# Reading the interface of a minibinder against a DUF4298 protein

The starting design is a 90-residue minibinder whose two helices, joined by a short loop, lie against a mostly helical surface of a DUF4298 domain-containing protein from Lactobacillales. Every structure and binding effect described here is predicted by computation, not measured.

Target sequence: MESEARIQAMENHADRVAALLTDFSKSLEAYAKSQAAVNKLSDYYGSEEWYRDFEVSNQGVLPSDLKCGVLSEDQVYNLLTDNYELAIRMLEIATQVIQNY

Starting design: HLEIRLSLLERLKKIVESLAEKAKEKKRRYKKRFDKLKKKFGKKSKIFKRIYFRHVEMAERIEKRLKRLLKKVKKYVAEAKKALEEARKQ

Here is the predicted structure of the unmutated complex.
Amino acid sequence: MESEARIQAMENHADRVAALLTDFSKSLEAYAKSQAAVNKLSDYYGSEEWYRDFEVSNQGVLPSDLKCGVLSEDQVYNLLTDNYELAIRMLEIATQVIQNY
Amino acid sequence: HLEIRLSLLERLKKIVESLAEKAKEKKRRYKKRFDKLKKKFGKKSKIFKRIYFRHVEMAERIEKRLKRLLKKVKKYVAEAKKALEEARKQ
Repeated sequence: MESEARIQAMENHADRVAALLTDFSKSLEAYAKSQAAVNKLSDYYGSEEWYRDFEVSNQGVLPSDLKCGVLSEDQVYNLLTDNYELAIRMLEIATQVIQNY
Repeated sequence: HLEIRLSLLERLKKIVESLAEKAKEKKRRYKKRFDKLKKKFGKKSKIFKRIYFRHVEMAERIEKRLKRLLKKVKKYVAEAKKALEEARKQ
């Protein structure tokens, strides 16, 4: 009876952990694949091309329906900082996992 | 058990050390890029200063967090080494 309850609780934990690992692995792979795009944005932000495009956007010659959020001061900055903060958070969590090994 | 923990922590320490150094170097590289572009466009535009500031701010935030993590990993390495030495005496 006590053993039965303990076994059931541990089986529930195992099921939850297995499902979480499967889901997280899929998201982690997608995250890894997205880093090529992140790198392109990082290279562009504050580059010579970025400043030229910023100047062109101010000239009013671009299509009115062209999305230009990447030329804002903050949008790419916020995206890059969010990405790098998340990566560091992953390292922080991994450190704790290893410490608990 | 303890040997595996120490091995993983040592690998993590090396990774975090490398990343912290890269963040420091990235700030220096942004300064070089900013100085070069200043001659072409940036003397009259505060947007150049704002974007440079954003790059510096990002690099400093990342380096600071990585150094904080590195301090913690170094502590865990030292603790694991001490625990392993005690286990081997028995």

The binder's first helix begins against target T95, I98 and Y101 and ends near target E48 and Y51. Its second helix runs back past target W50, Y45, Y77, Y84 and I88, forming salt bridges with acidic side chains along the way.

Residues belong to the binder unless marked as the target's. Each mutant is made from and compared with the working design, the best so far, and only an improvement is carried forward.

## 1. R5E/L37Y/L66F

What happens when a charge is reversed and two leucines become aromatic?

Result: The calculation disfavors this mutant. R5 hydrogen-bonds to the backbone of target Y101, whereas E5 only grazes target I98 and Q99. Y37 keeps leucine's contact with target E48 but loses target Y51, and F66 stays on target I88. The cost cannot be assigned to one substitution.

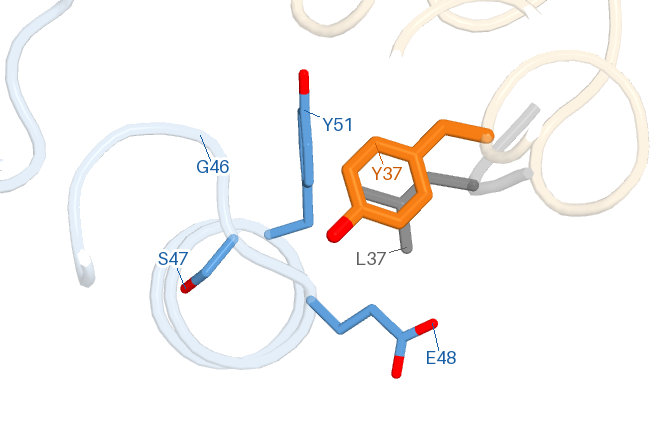
L37Y near target E48 and Y51, with the old side chain gray, the new one orange and target residues blue. In every panel, a dashed line is a polar contact in that particular model; only those that persist from model to model count as bonds in the text.

## 2. F48W/R54F

Does the second helix benefit from more aromatic surface?

Result: The predicted effect is negative. W48 rests on target Y51 as phenylalanine does. Phenylalanine at 54 keeps target Y77 but gives up arginine's packing on target Y45 and its salt bridge to target D74, which a neutral ring cannot form.

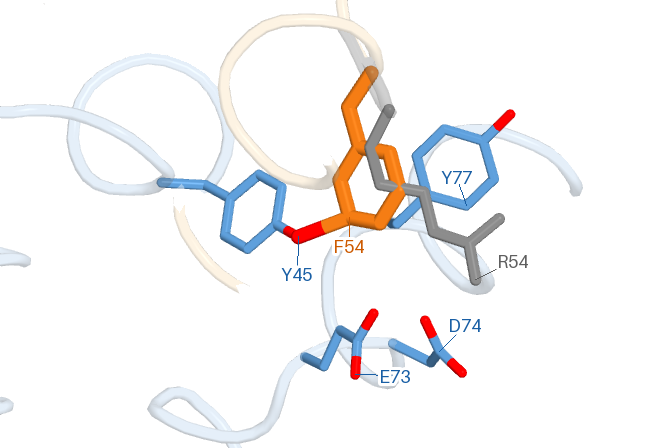
R54F beside target Y45, D74 and Y77.

## 3. L69N/Y76S

Can small polar side chains serve late in the second helix?

Result: The pair is predicted to be harmful. L69 nestles against target L91, E92 and T95, which N69 hardly reaches. S76 hydrogen-bonds to target Q99 but loses tyrosine's contact with target T95. The new bond probably cannot repay the lost packing.

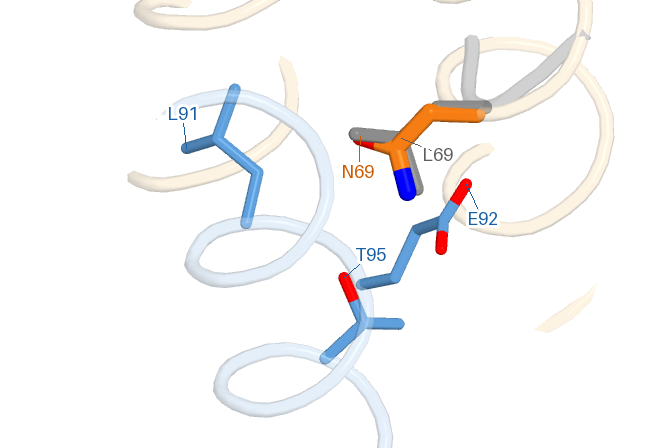
L69N with target L91, E92 and T95.

## 4. L8H/R33K/F41I

What comes of altering the first helix and the loop together?

Result: These substitutions are predicted to be harmless, but bring no gain. H8 takes over leucine's contact with target I98, and K33 drops arginine's hydrogen bond to the backbone of target Y45. In the loop, I41 loses target E55 but keeps target Y51, perhaps the more useful partner for a nonpolar side chain.

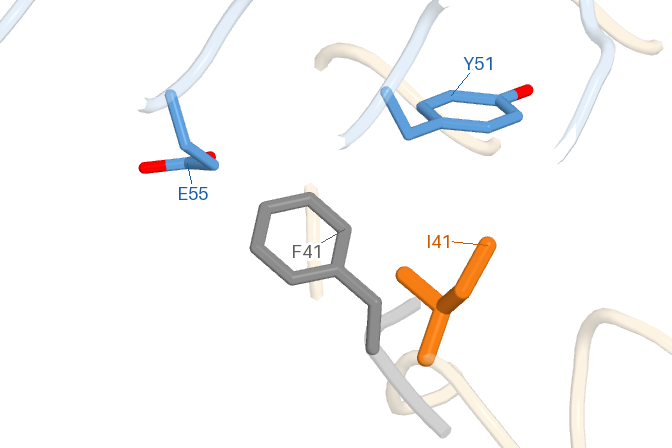
F41I near target Y51 and E55.

## 5. L9F/L37I/K40I

How does the design fare with two leucines reshaped and a loop charge removed?

Result: It is disfavored by the calculation. F9 adds target Q99 to its contact with target I98, and I37 keeps leucine's partners. I40 touches target E48 but cannot form lysine's salt bridge to it. That loss may matter, as may L69 slipping off target T95.

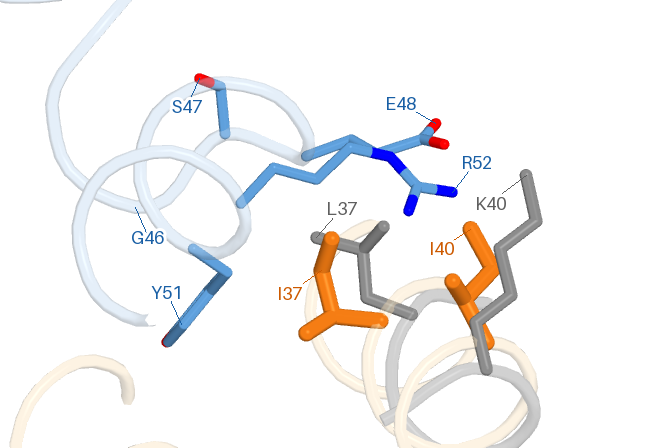
L37I/K40I with target E48, Y51 and R52.

## 6. L8R/L12P

What do arginine and proline do early in the first helix?

Result: The predicted effect is neutral. R8 retains target I98 and also reaches target Y101, while P12 keeps little of leucine's contact with target T95. I4, R5 and L9 lose contacts, but K72 gains a salt bridge to target E92 and M58 meets target Y77. Proline usually disturbs helices, so these gains may be compensating.

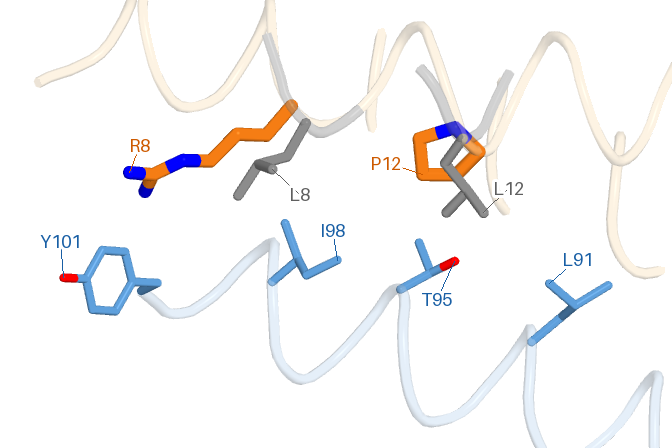
L8R/L12P beside target T95, I98 and Y101.

## 7. L12Y/I47V

Suppose position 12 grows while position 47 shrinks: what follows?

Result: The mutant is predicted to be harmful. Y12 extends leucine's packing on target T95 to target L91 and I98, and hydrogen-bonds to target T95 and the backbone of target L91. V47 still meets target W50 and F54. Elsewhere, L8 leaves target I98 and M58 leaves target T81, so local gains may come at a wider cost.

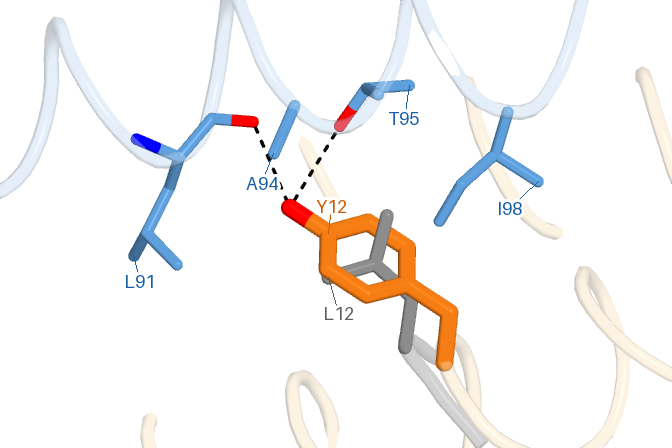
L12Y among target L91, A94, T95 and I98.

## 8. M58Q/R65S/Y76N

How does the second helix respond to three neutral polar residues?

Result: The calculation shows no real preference. Q58 trades methionine's packing on target L80 and T81 for a hydrogen bond to that threonine, keeping target Y84. S65 stays on target I88 without arginine's salt bridge to target E92, and N76 keeps only target Q99. The new bond, and F34 reaching target Y51, may offset the losses.

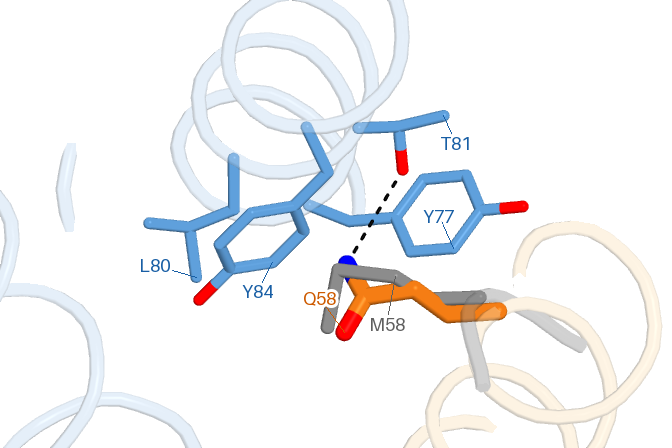
M58Q with target L80, T81 and Y84.

## 9. F41H/R50N

Do histidine in the loop and asparagine beyond it suit this surface?

Result: The calculation disfavors them. F41 lies against target Y51 and E55, while the more polar H41 merely brushes target E48. N50 replaces arginine's salt bridge and packing with a hydrogen bond to the same partner, target E73. Either change could be responsible.

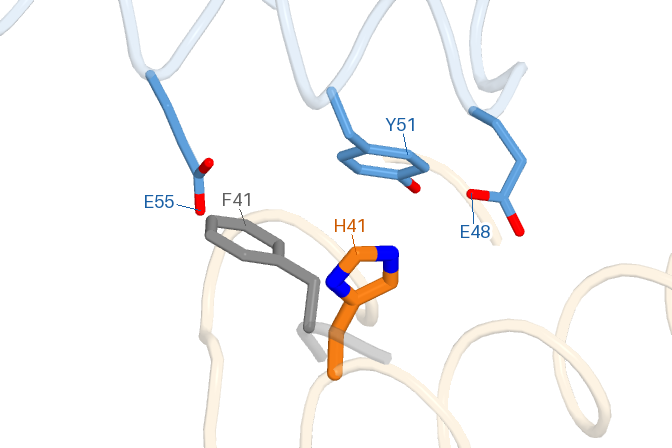
F41H near target E48, Y51 and E55.

## 10. Y30H/I47V

What if I47V comes with Y30H instead?

Result: This pairing is predicted to be harmless, without being helpful. Neither residue at 30 holds a lasting contact with the target, and V47 preserves isoleucine's packing on target W50 and F54. Valine seems large enough here, which casts suspicion on L12Y in mutant 7 without proving the case.

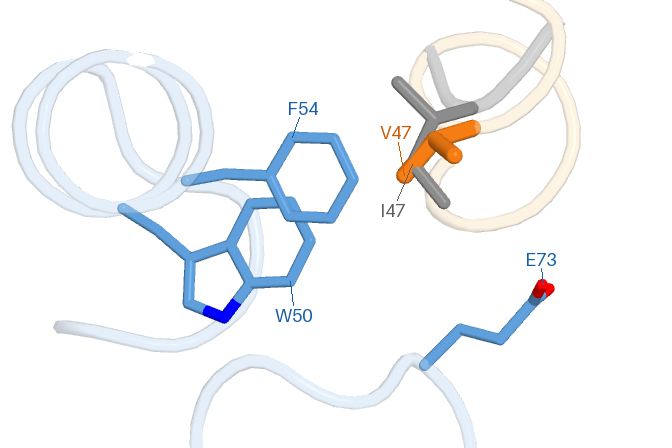
I47V beside target W50, F54 and E73.

## 11. L9V/F48K/R54S

What follows from shortening two side chains and placing lysine at 48?

Result: The predicted effect is strongly negative. The mutant cannot be placed reliably on the target, so its contacts are unknown. In the working design, L9 meets target I98, F48 meets target Y51, and R54 engages target Y45, D74 and Y77. Putting a charge into aromatic packing while stripping away arginine's reach is a plausible cause.

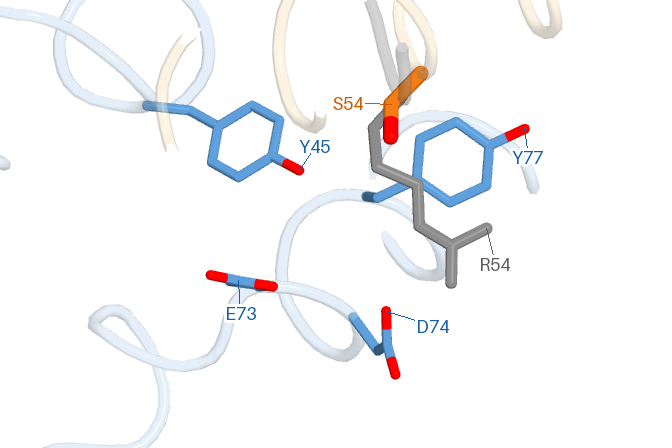
R54S with target Y45, D74 and Y77.

## 12. K40L/R54W

Can hydrophobic side chains stand in for two positive ones?

Result: The exchange is disfavored by the calculation. L40 loses touch with the target. W54 spreads over target Y77, L80 and Y84 and hydrogen-bonds to target T81, but the salt bridges to target E48 and D74 are gone, as are hydrogen bonds from H55 and E57. The added packing apparently falls short of replacing them.

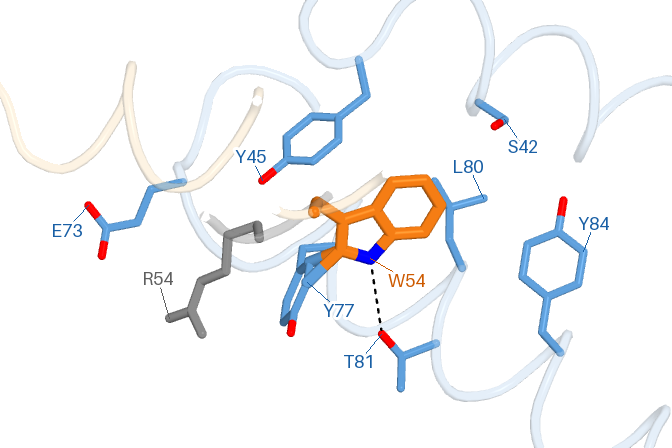
R54W among target Y77, L80, T81 and Y84.

## 13. I4L/L37R/M58F

What about a conservative swap at 4, a charge at 37 and a ring at 58?

Result: Together they are predicted to be harmful. L4 keeps target Y101. R37 moves from leucine's partners, target E48 and Y51, to target S47 and the backbone of target G46. F58 exchanges target L80 for target E85, and its rigid ring may fit less easily than flexible methionine.

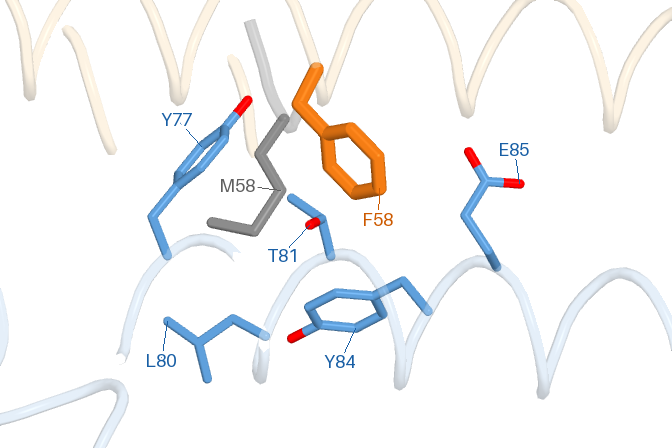
M58F near target L80, T81, Y84 and E85.

## 14. L19A/H55L

What happens when one leucine is trimmed and another replaces a histidine?

Result: The predicted effect is positive, and this mutant becomes the working design. L19 only skims target L91, and A19 makes no stable contact. L55 stays against target Y45, though it cannot make histidine's hydrogen bond to that backbone. R54 gains a bond to the backbone of target E73, while E57 and R61 lose theirs to target Y77. Leucine may suit this aromatic patch because it is cheaper to remove from water, but neither substitution is tested alone.

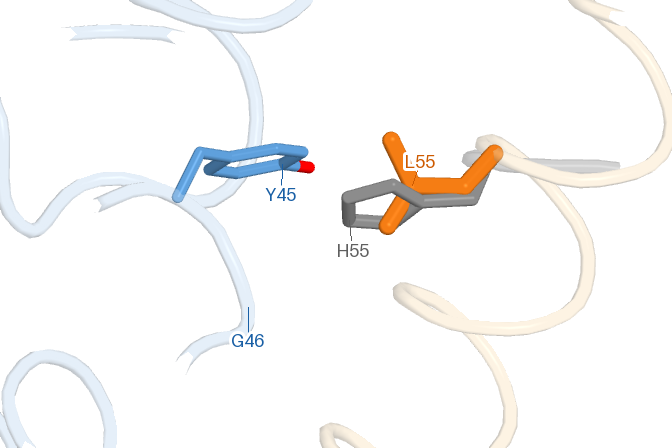
H55L beside target Y45 and G46.

## 15. K44M/M58Q

Does it matter if methionine appears at 44 and gives way to glutamine at 58?

Result: The prediction is essentially unchanged. Neither K44 nor M44 settles on the target. Q58 keeps methionine's current contacts with target Y77 and Y84, loses target L80 and hydrogen-bonds to target T81, apparently an even trade.

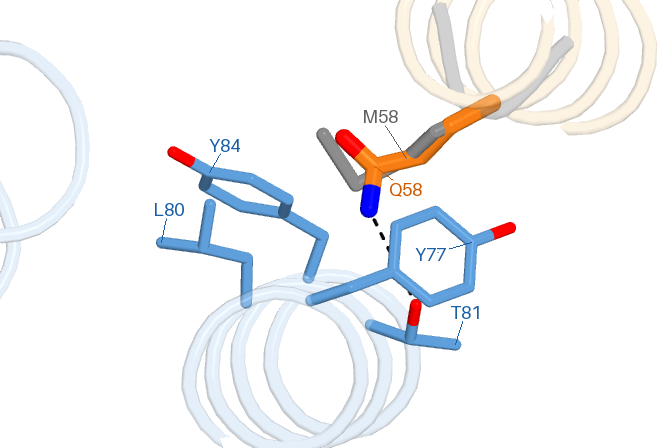
M58Q with target Y77, L80, T81 and Y84.

## 16. L37Y/K44M/F48L

How do three substitutions flanking the loop behave together?

Result: The calculation favors them, and all three enter the working design. Where L37 has come to touch target G46 and E48 only lightly, Y37 hydrogen-bonds to target E48, although K40 loses its salt bridge there. L48 leaves phenylalanine's partner, target Y51, for target G46 and W50. M44, unlike lysine, lies against target E48 and Y51.

L37Y and K44M have each appeared in a mutant that brought no gain, so context seems to matter. Perhaps the smaller residue at 48 makes room for methionine.

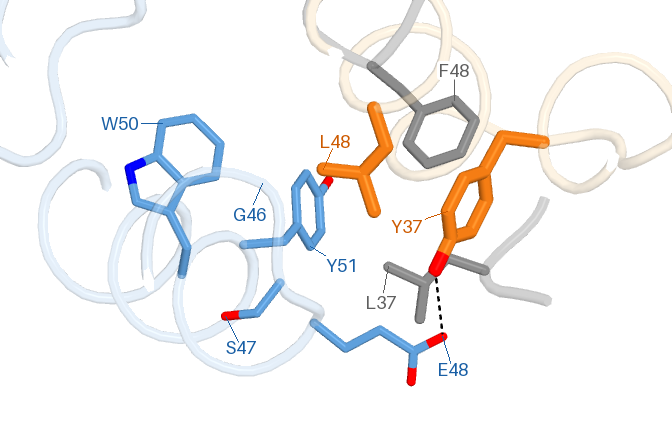
L37Y/F48L near target G46, E48, W50 and Y51.

## 17. I47V/M58Q

What do two familiar substitutions do in this new setting?

Result: They are neither favored nor disfavored. V47 keeps target W50 and exchanges target F54 for target Y51, remaining among aromatic rings. Q58 again gives up target L80 and hydrogen-bonds to target T81.

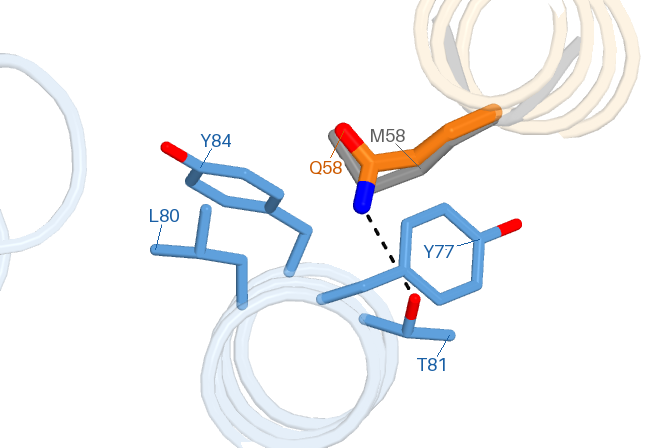
M58Q beside target Y77, L80, T81 and Y84.

## 18. Y52H/M58Q/A83D

What does added polarity along the second helix bring?

Result: The predicted effect is neutral, so the working design stands. Y52 packs against target G46 and bonds to its backbone, while H52 scarcely reaches it. Q58 repeats its trade, and position 83 stays off the interface. New bonds from R33 and Y37 to the backbone of target Y45 and E48, respectively, may compensate.

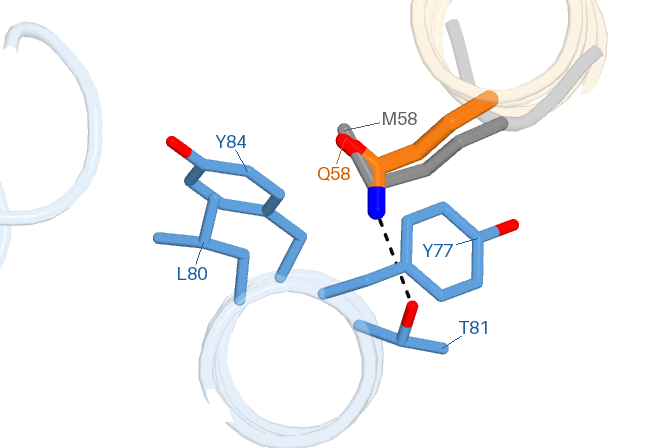
M58Q among target Y77, L80, T81 and Y84.

## What does this target want from a binder?

The best design overall is mutant 16, which carries L19A/L37Y/K44M/F48L/H55L and is strongly favored over the start by the calculation.

Final design: HLEIRLSLLERLKKIVESAAEKAKEKKRRYKKRFDKYKKKFGKMSKILKRIYFRLVEMAERIEKRLKRLLKKVKKYVAEAKKALEEARKQ

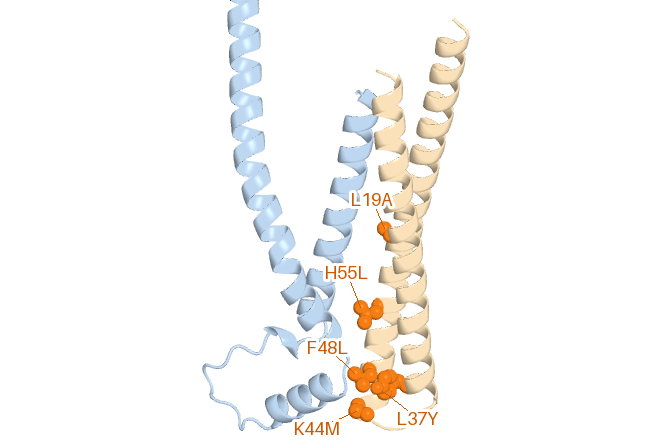
The whole final complex, with the target pale blue, the binder pale orange and side chains that differ from the start as orange spheres.

The predictions favor a nonpolar stripe along the second helix. I47, L48, I51 and L55 cover the patch around target Y45 and W50, while M58, I62, L66 and L69 follow the target helix from Y77 to T95. I4, L8, L9 and L12 extend the packing to target I98 and Y101. Near the loop, Y37, M44 and L48 are favored as a set, supplying a hydrogen bond to target E48 and aliphatic packing on target W50 and Y51. A19 and L55 are likewise favored as a pair.

The predictions also favor keeping arginines at 50 and 54, opposite target E73 and D74. Valine at 47 and glutamine at 58 appear tolerated, and the salt bridge from R65 seems dispensable in the one combination tried.

The changes to avoid, with the caution that each comes alongside others, are replacing R50 or R54, placing lysine at 48, putting polar residues at 41 or 69, and adding aromatic bulk at 12 or 58. Matching a side chain's shape and charge to its neighbors appears to do more for predicted binding than simply making it larger.